# Side-chain changes in a minibinder against a Saprospiraceae four helix bundle protein

The target is a four helix bundle protein from a Saprospiraceae bacterium.

Target sequence: MFDFEKLELYQLIKISNNKVLKYILTNSIPDKHLSNELRNSTLSIQLNLAEGTGRFLASEKKHFFTTARSSVFACVAILDILRGQDFIDSNTYSEFYNSYEQISKMLLGMYRNIKEE

Starting binder sequence: MTKEERFDELMAEARDVFGQAQEVGYEIDDVDDGDEEEEARLIARENRLVDRLDDLLDQIVELFA

The predicted pose of the binder on its target:
Amino acid sequence: MFDFEKLELYQLIKISNNKVLKYILTNSIPDKHLSNELRNSTLSIQLNLAEGTGRFLASEKKHFFTTARSSVFACVAILDILRGQDFIDSNTYSEFYNSYEQISKMLLGMYRNIKEE
Amino acid sequence: MTKEERFDELMAEARDVFGQAQEVGYEIDDVDDGDEEEEARLIARENRLVDRLDDLLDQIVELFA
């Protein structure tokens, strides 16, 4: 049974990613490569959380939760580049940053709670 | 079909759809700046792949709910 904390984290990731992806579409970010890498990073968070949640082996869970968390860092790094290029204002960046910081903390908590088999 | 078998199926398709979306993204990156029709077609294809991925991930979550 999918426990409510994992569902809460999944929904937070989904909401945060959708806000970022909508921002990219609405603001027509001119750097196609950065836009693609940002999209890949946001989707990678969701994909790896889902896979880590569904795997049984502790080593696999650790891998996927670590990869999800690394994808959060990549996402924030690209957002910071876009902020430095003036495509994202500082207030918008801070809102995204705070959401992904919370996601990162929750992913770390899931990693630390993995039961060894 | 067991939950584990269904999870493996959904997860494999989700990984495949994610890879296809990545490939379309690289195709968009390579489109000539003046070819707006081709760019729009690739963006629409990418959006359908991302929508499919979102649906697959929702099914994975529902499987364990």
């Amino acid at each position: 049974m999918f426990d409510f904390e994992k569902l809460e984290l999944y929904q937070l990731i989904k909401i945060s990613n959708n806000k970022v992806l909508k921002y990219i579409l609405t603001n027509s970010i001119p750097d196609k490569h950065l836009s693609n890498e940002l999209r890949n990073s946001t989707l990678s968070i969701q994909l790896n959380l889902a896979e880590g949640t569904g795997r049984f082996l502790a080593s696999e869970k650790k891998h996927f939760f670590t990869t999800a968390r690394s994808s959060v860092f990549a996402c924030v790094a690209i957002l910071d580049i876009l902020r430095g290029q003036d495509f994202i204002d500082s207030n918008t960046y801070s809102e995204f940053y705070n959401s992904y910081e919370q996601i990162s903390k929750m992913l770390l908590g899931m990693y630390r709670n993995i039961k060894e088999e | 079909m067991t939950k584990e078998e269904r999870f493996d199926e959904l997860m494999a398709e989700a990984r495949d759809v994610f890879g296809q979306a990545q490939e379309v993204g690289y195709e968009i990156d390579d489109v000539d700046d003046g070819d707006e029709e081709e760019e729009a077609r690739l963006i629409a294809r990418e959006n359908r792949l991302v929508d499919r991925l979102d649906d697959l991930l929702d099914q994975i979550v529902e499987l364990f709910a």

All structures and outcomes described here are computational predictions, with no experimental test behind them.

## V50I

V50I, in binder helix 2, is predicted to leave the complex about as stable as with the starting design. Valine rests against target L43, and the larger isoleucine keeps that contact while also reaching target R39. The extra reach brings no clear benefit, so the starting design remains the running best.

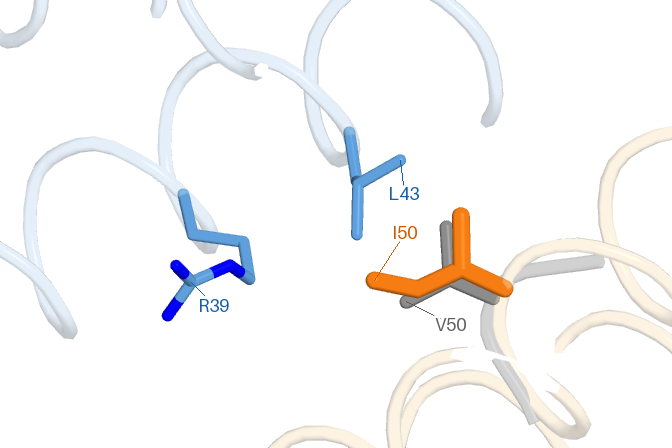
V50I beside target R39 and L43, with the old side chain in gray, the new one in orange and target residues in blue. The close-ups each come from a single predicted structure, whose polar contacts are dashed; only those that persist from model to model count as bonds in the text.

## V31L

The binder loop change V31L has little effect on predicted stability and is not kept. Valine only grazes target K32, and leucine makes no lasting contact, which suggests that this position contributes little to the interface.

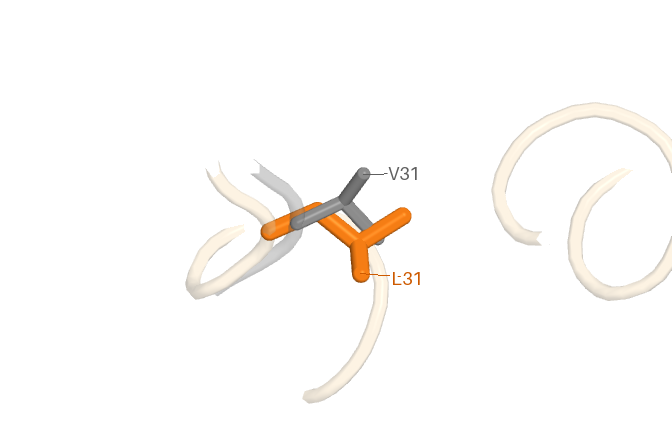
V31L, with no target residue near enough to be drawn.

## F7W and I28L

Together, F7W and I28L in binder helix 1 are predicted to destabilize the complex, and both are dropped. Tryptophan meets target E51, G54 and R55 as phenylalanine does, while position 28 still just brushes target K32. Elsewhere, binder D8 loses its salt bridge to target R55, and binder F64 loses contact with target F2. The bulkier ring may disturb its surroundings, but this mutant does not separate the two changes.

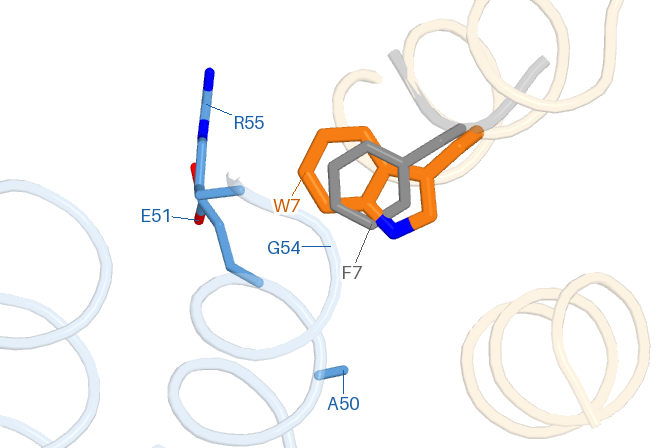
F7W with target A50, E51, G54 and R55.

## F7Y

With F7Y alone, predicted stability is essentially unchanged, and the running best stays the same. Tyrosine keeps the contacts with target E51 and G54 and adds a hydrogen bond to the E51 backbone, but no longer lies against target R55. Binder helix 2 gains contacts with target Q46 and A50, whereas binder D8 loses its salt bridge and binder R15 trades target L47 and N48 for a place near the like-charged target R55. These gains and losses may cancel.

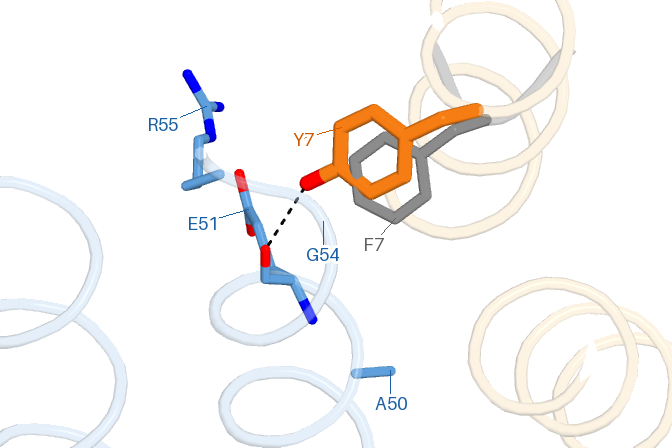
F7Y with target A50, E51, G54 and R55.

## D54Q

D54Q, in binder helix 2, is predicted to stabilize the complex and becomes the running best. The aspartate's salt bridge to target K14 gives way to hydrogen bonds with target N18 and Q46. Glutamine is longer and can both donate and accept hydrogen bonds, which may suit these amide neighbors. Binder I60 and V61 also gain contact with target A50, and binder D58 adds a backbone hydrogen bond with target Y10, although contacts with target F2 and F56 disappear.

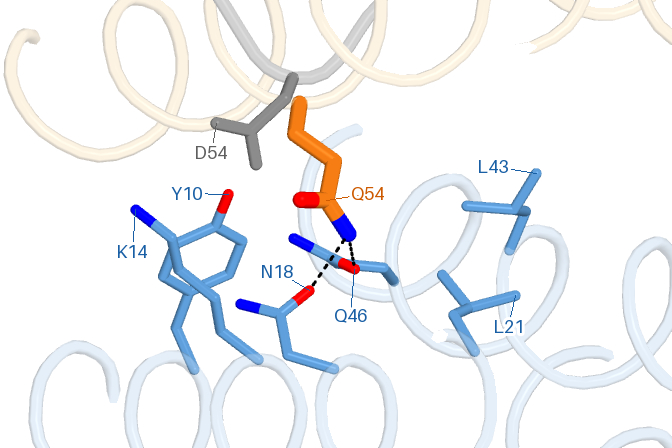
D54Q among target Y10, K14, N18, L21, L43 and Q46.

## Y26L and L53A

A large destabilization is predicted for Y26L with L53A, and neither is kept. In binder helix 1, Y26 skims target N36, E37 and N40, while leucine skims only N36. In helix 2, alanine loses the contact that L53 makes with target L43. The recently gained contacts with target Y10 and A50 also vanish. Lost hydrophobic packing at position 53 is a plausible cause, though Y26L may contribute.

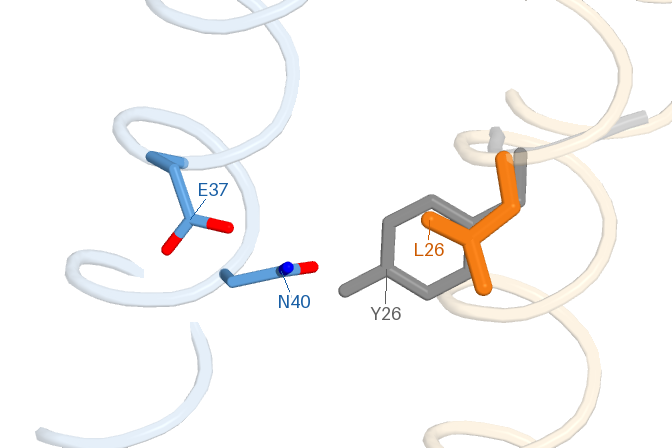
Y26L with target E37 and N40.

## F18I and I28E

The helix 1 mutant combining F18I and I28E is predicted to destabilize the complex severely and is discarded. In the running best, F18 lies against target L43 and L47, and I28 lightly touches target K32. The mutant cannot be placed reliably on the target, so its contacts are unknown. Removing an aromatic ring from a hydrophobic patch could explain the result, but so might the added charge.

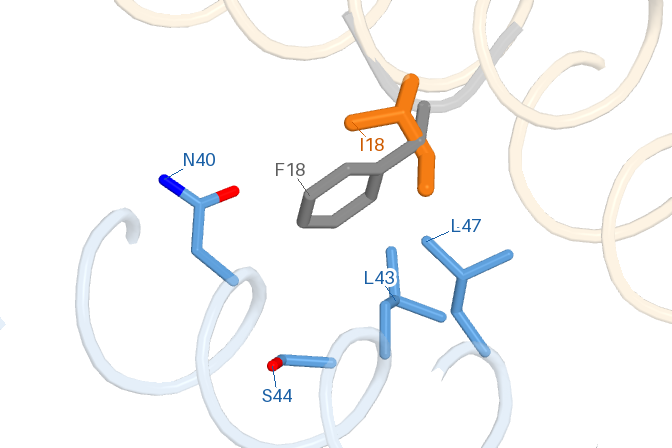
F18I with target N40, L43, S44 and L47.

## L57V

L57V, in binder helix 2, is predicted to destabilize the complex, so leucine stays. Leucine spans target Y10, Q46 and L47, whereas valine misses L47. Binder V61 also loses target A50, although binder E4 regains target F56. The shorter side chain probably leaves this partly hydrophobic site underfilled.

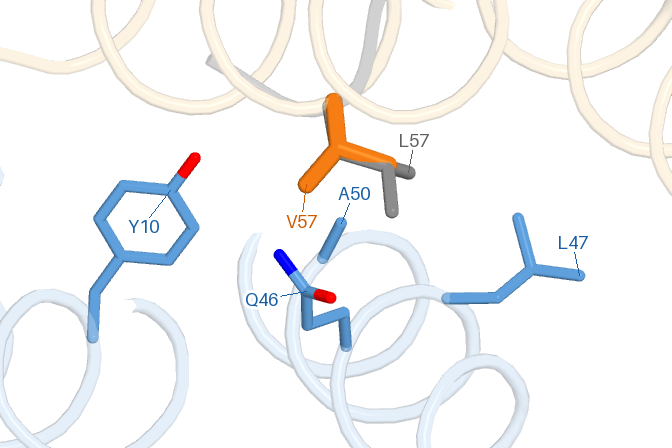
L57V with target Y10, Q46, L47 and A50.

## F7Y and Y26D

Pairing F7Y with Y26D is predicted to stabilize the complex, and both join D54Q in the running best. Binder Y7 again hydrogen-bonds to the backbone of target E51 and now also to target R55. At position 26, aspartate replaces the tyrosine's glancing contacts with a hydrogen bond to target N36. Binder D33 gains a salt bridge to target K32, while binder Q22 loses target N40. The earlier neutral result for F7Y hints that Y26D matters, but that mutant lacks D54Q, so the credit cannot be assigned.

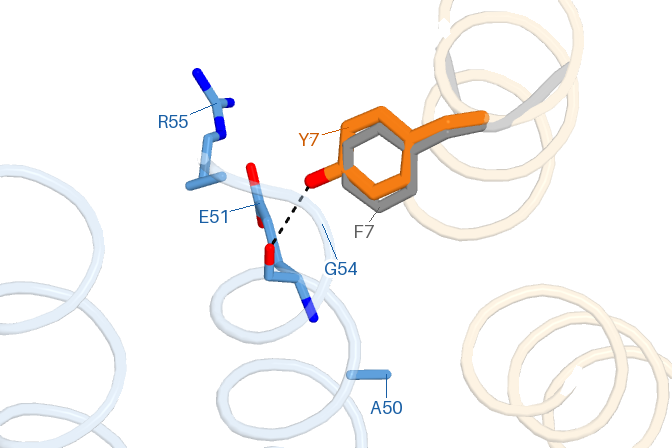
F7Y with target A50, E51, G54 and R55.

## D16S

D16S is predicted neither to stabilize nor to destabilize the complex appreciably, and it is not carried forward. At this helix 1 position, neither aspartate nor serine makes a persistent contact with the target.

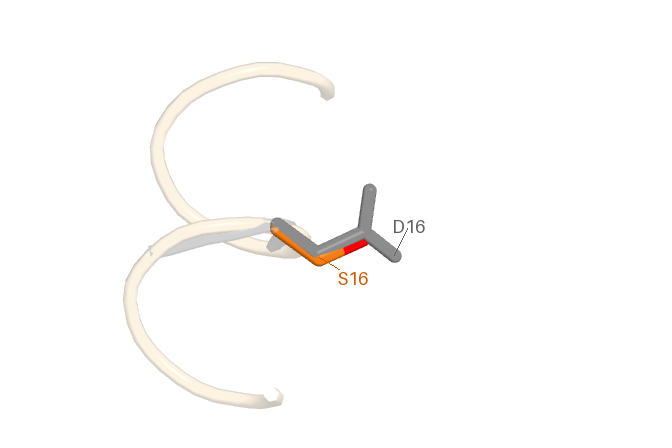
D16S, with no target residue close enough to appear.

## F18V

On its own, F18V is predicted to destabilize the complex greatly, so phenylalanine is retained. Its ring covers target L43 and L47, and with valine no reliable bound arrangement emerges. This mutant isolates position 18 and agrees with the one containing F18I: smaller, beta-branched side chains appear unable to replace the ring. Their lower preference for helices may add to the cost.

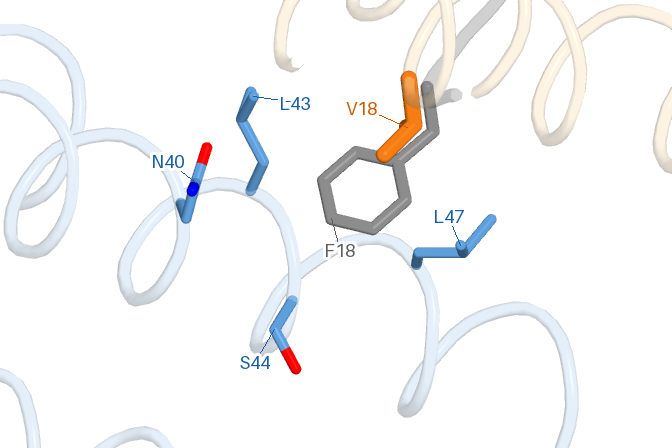
F18V with target N40, L43, S44 and L47.

## G25S

Destabilization is predicted for G25S in binder helix 1, and glycine stays. Glycine hardly meets target N36, whereas serine presses against it, forms a backbone hydrogen bond with it and also hydrogen-bonds to target R39. Binder I28 gains a backbone hydrogen bond with target K32. However, binder D26, D29 and D33 lose their respective interactions with target N36, H33 and K32. Making room for a side chain here may displace more useful contacts.

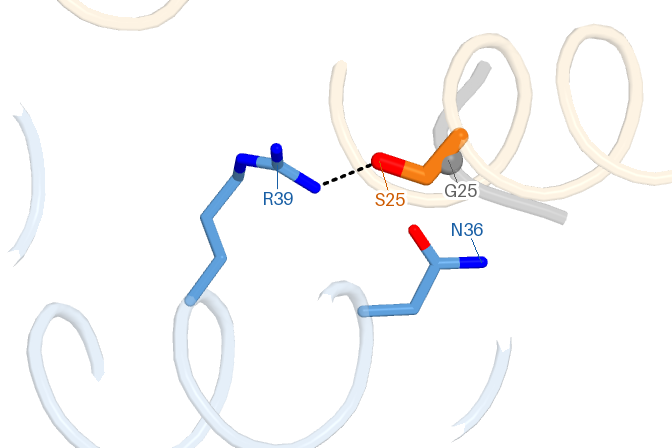
G25S with target N36 and R39.

## M11I

M11I, in binder helix 1, is predicted to stabilize the complex and enters the running best. Methionine touches target L47 and E51, while isoleucine touches only E51. Elsewhere, binder Q54 adds packing against target Q46. A subtle adjustment of fit is possible, but the contacts do not clearly explain the gain.

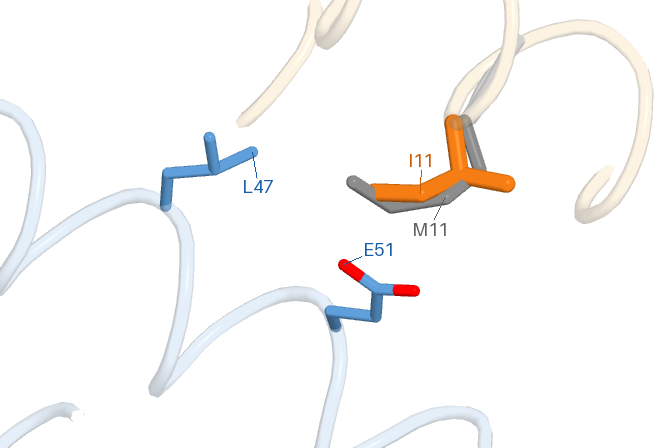
M11I with target L47 and E51.

## Y7H and I43D

The mutant carrying Y7H and I43D is predicted to destabilize the complex and is set aside. Histidine keeps the contact with target G54 but loses the tyrosine's packing against target E51 and its hydrogen bonds to target E51 and R55. In binder helix 2, I43 grazes target L25, while aspartate has no steady partner. Binder Q54 also loses its packing against target Q46. The losses at position 7 offer a likely explanation, although I43D is not ruled out.

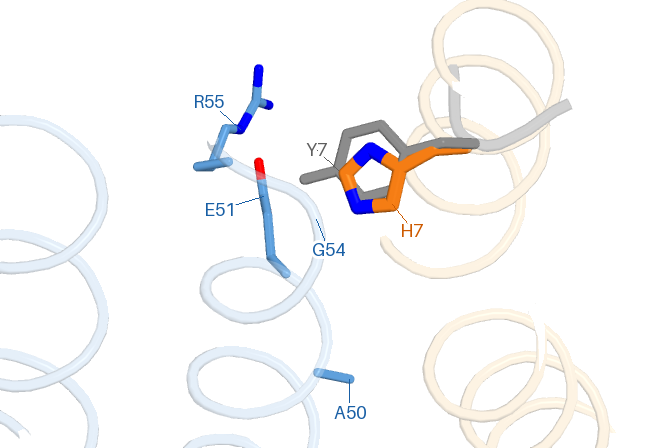
Y7H with target A50, E51, G54 and R55.

## E4Q and E46L

E4Q and E46L together are predicted to stabilize the complex, and both are carried forward. In binder helix 1, glutamine only brushes target G54 and F56, whereas glutamate rests against F56. In helix 2, leucine gives up the salt bridge to target R39 but still lies along that side chain. An exposed salt bridge can be worth little, and leucine may suit the nonpolar stem of arginine. Each change also removes a negative charge, and their contributions remain unresolved.

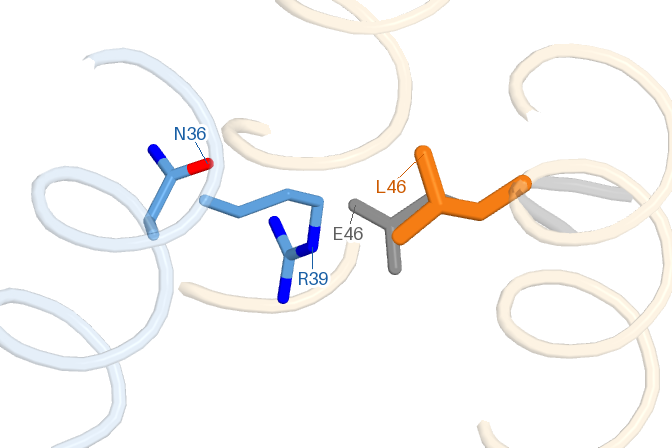
E46L with target N36 and R39.

## I11K and L46K

Introducing I11K and L46K is predicted to destabilize the complex sharply, leaving the running best unchanged. Binder K11 keeps the contact with target E51 but sits near target R55. Binder K46 stays against target R39 and hydrogen-bonds to target N36, which loses its bond to binder D26. Each lysine thus approaches an arginine, and repulsion at either or both sites probably contributes.

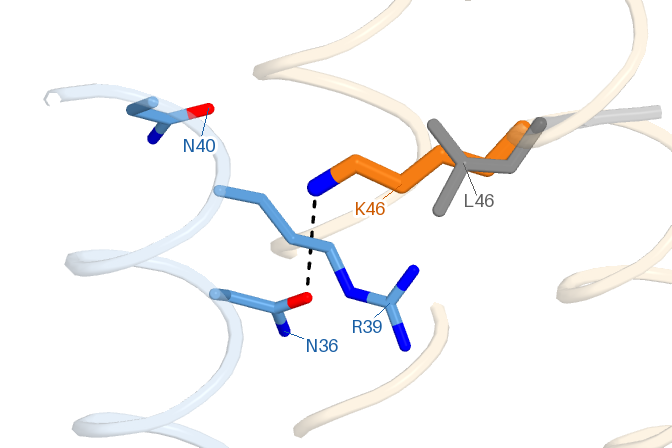
L46K with target N36, R39 and N40.

## E4Q, F7Y, M11I, Y26D, E46L and D54Q combined

The best design overall carries these six changes and is predicted to form a far more stable complex than the starting design, with a confidently modelled interface.

Final binder sequence: MTKQERYDELIAEARDVFGQAQEVGDEIDDVDDGDEEEEARLIARLNRLVDRLQDLLDQIVELFA

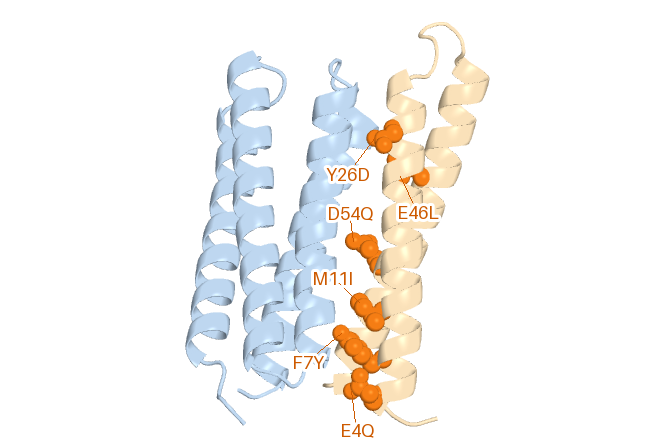
The whole final complex, with the target in pale blue, the binder in pale orange and side chains that differ from the start as orange spheres.

The predictions favor a binder that covers target L43 and L47 with large hydrophobic side chains. Single changes support phenylalanine at binder position 18 and leucine at 57, while the support for leucine at 53 comes from a double mutant. Around this core, they favor glutamine at 54, facing target N18 and Q46, isoleucine at 11 beside target E51, and glycine at 25 near target N36. Paired changes point less firmly to tyrosine at 7 for target E51 and R55, aspartate at 26 for target N36, leucine at 46 along target R39, and glutamine at 4.

The predictions argue against shortening the core side chains or putting serine at binder position 25. On the evidence of double mutants, they also disfavor tryptophan or histidine at 7 and lysines near target R39 and R55. An added hydrogen bond or a retained salt bridge is best judged alongside the neighboring contacts that are gained or lost with it.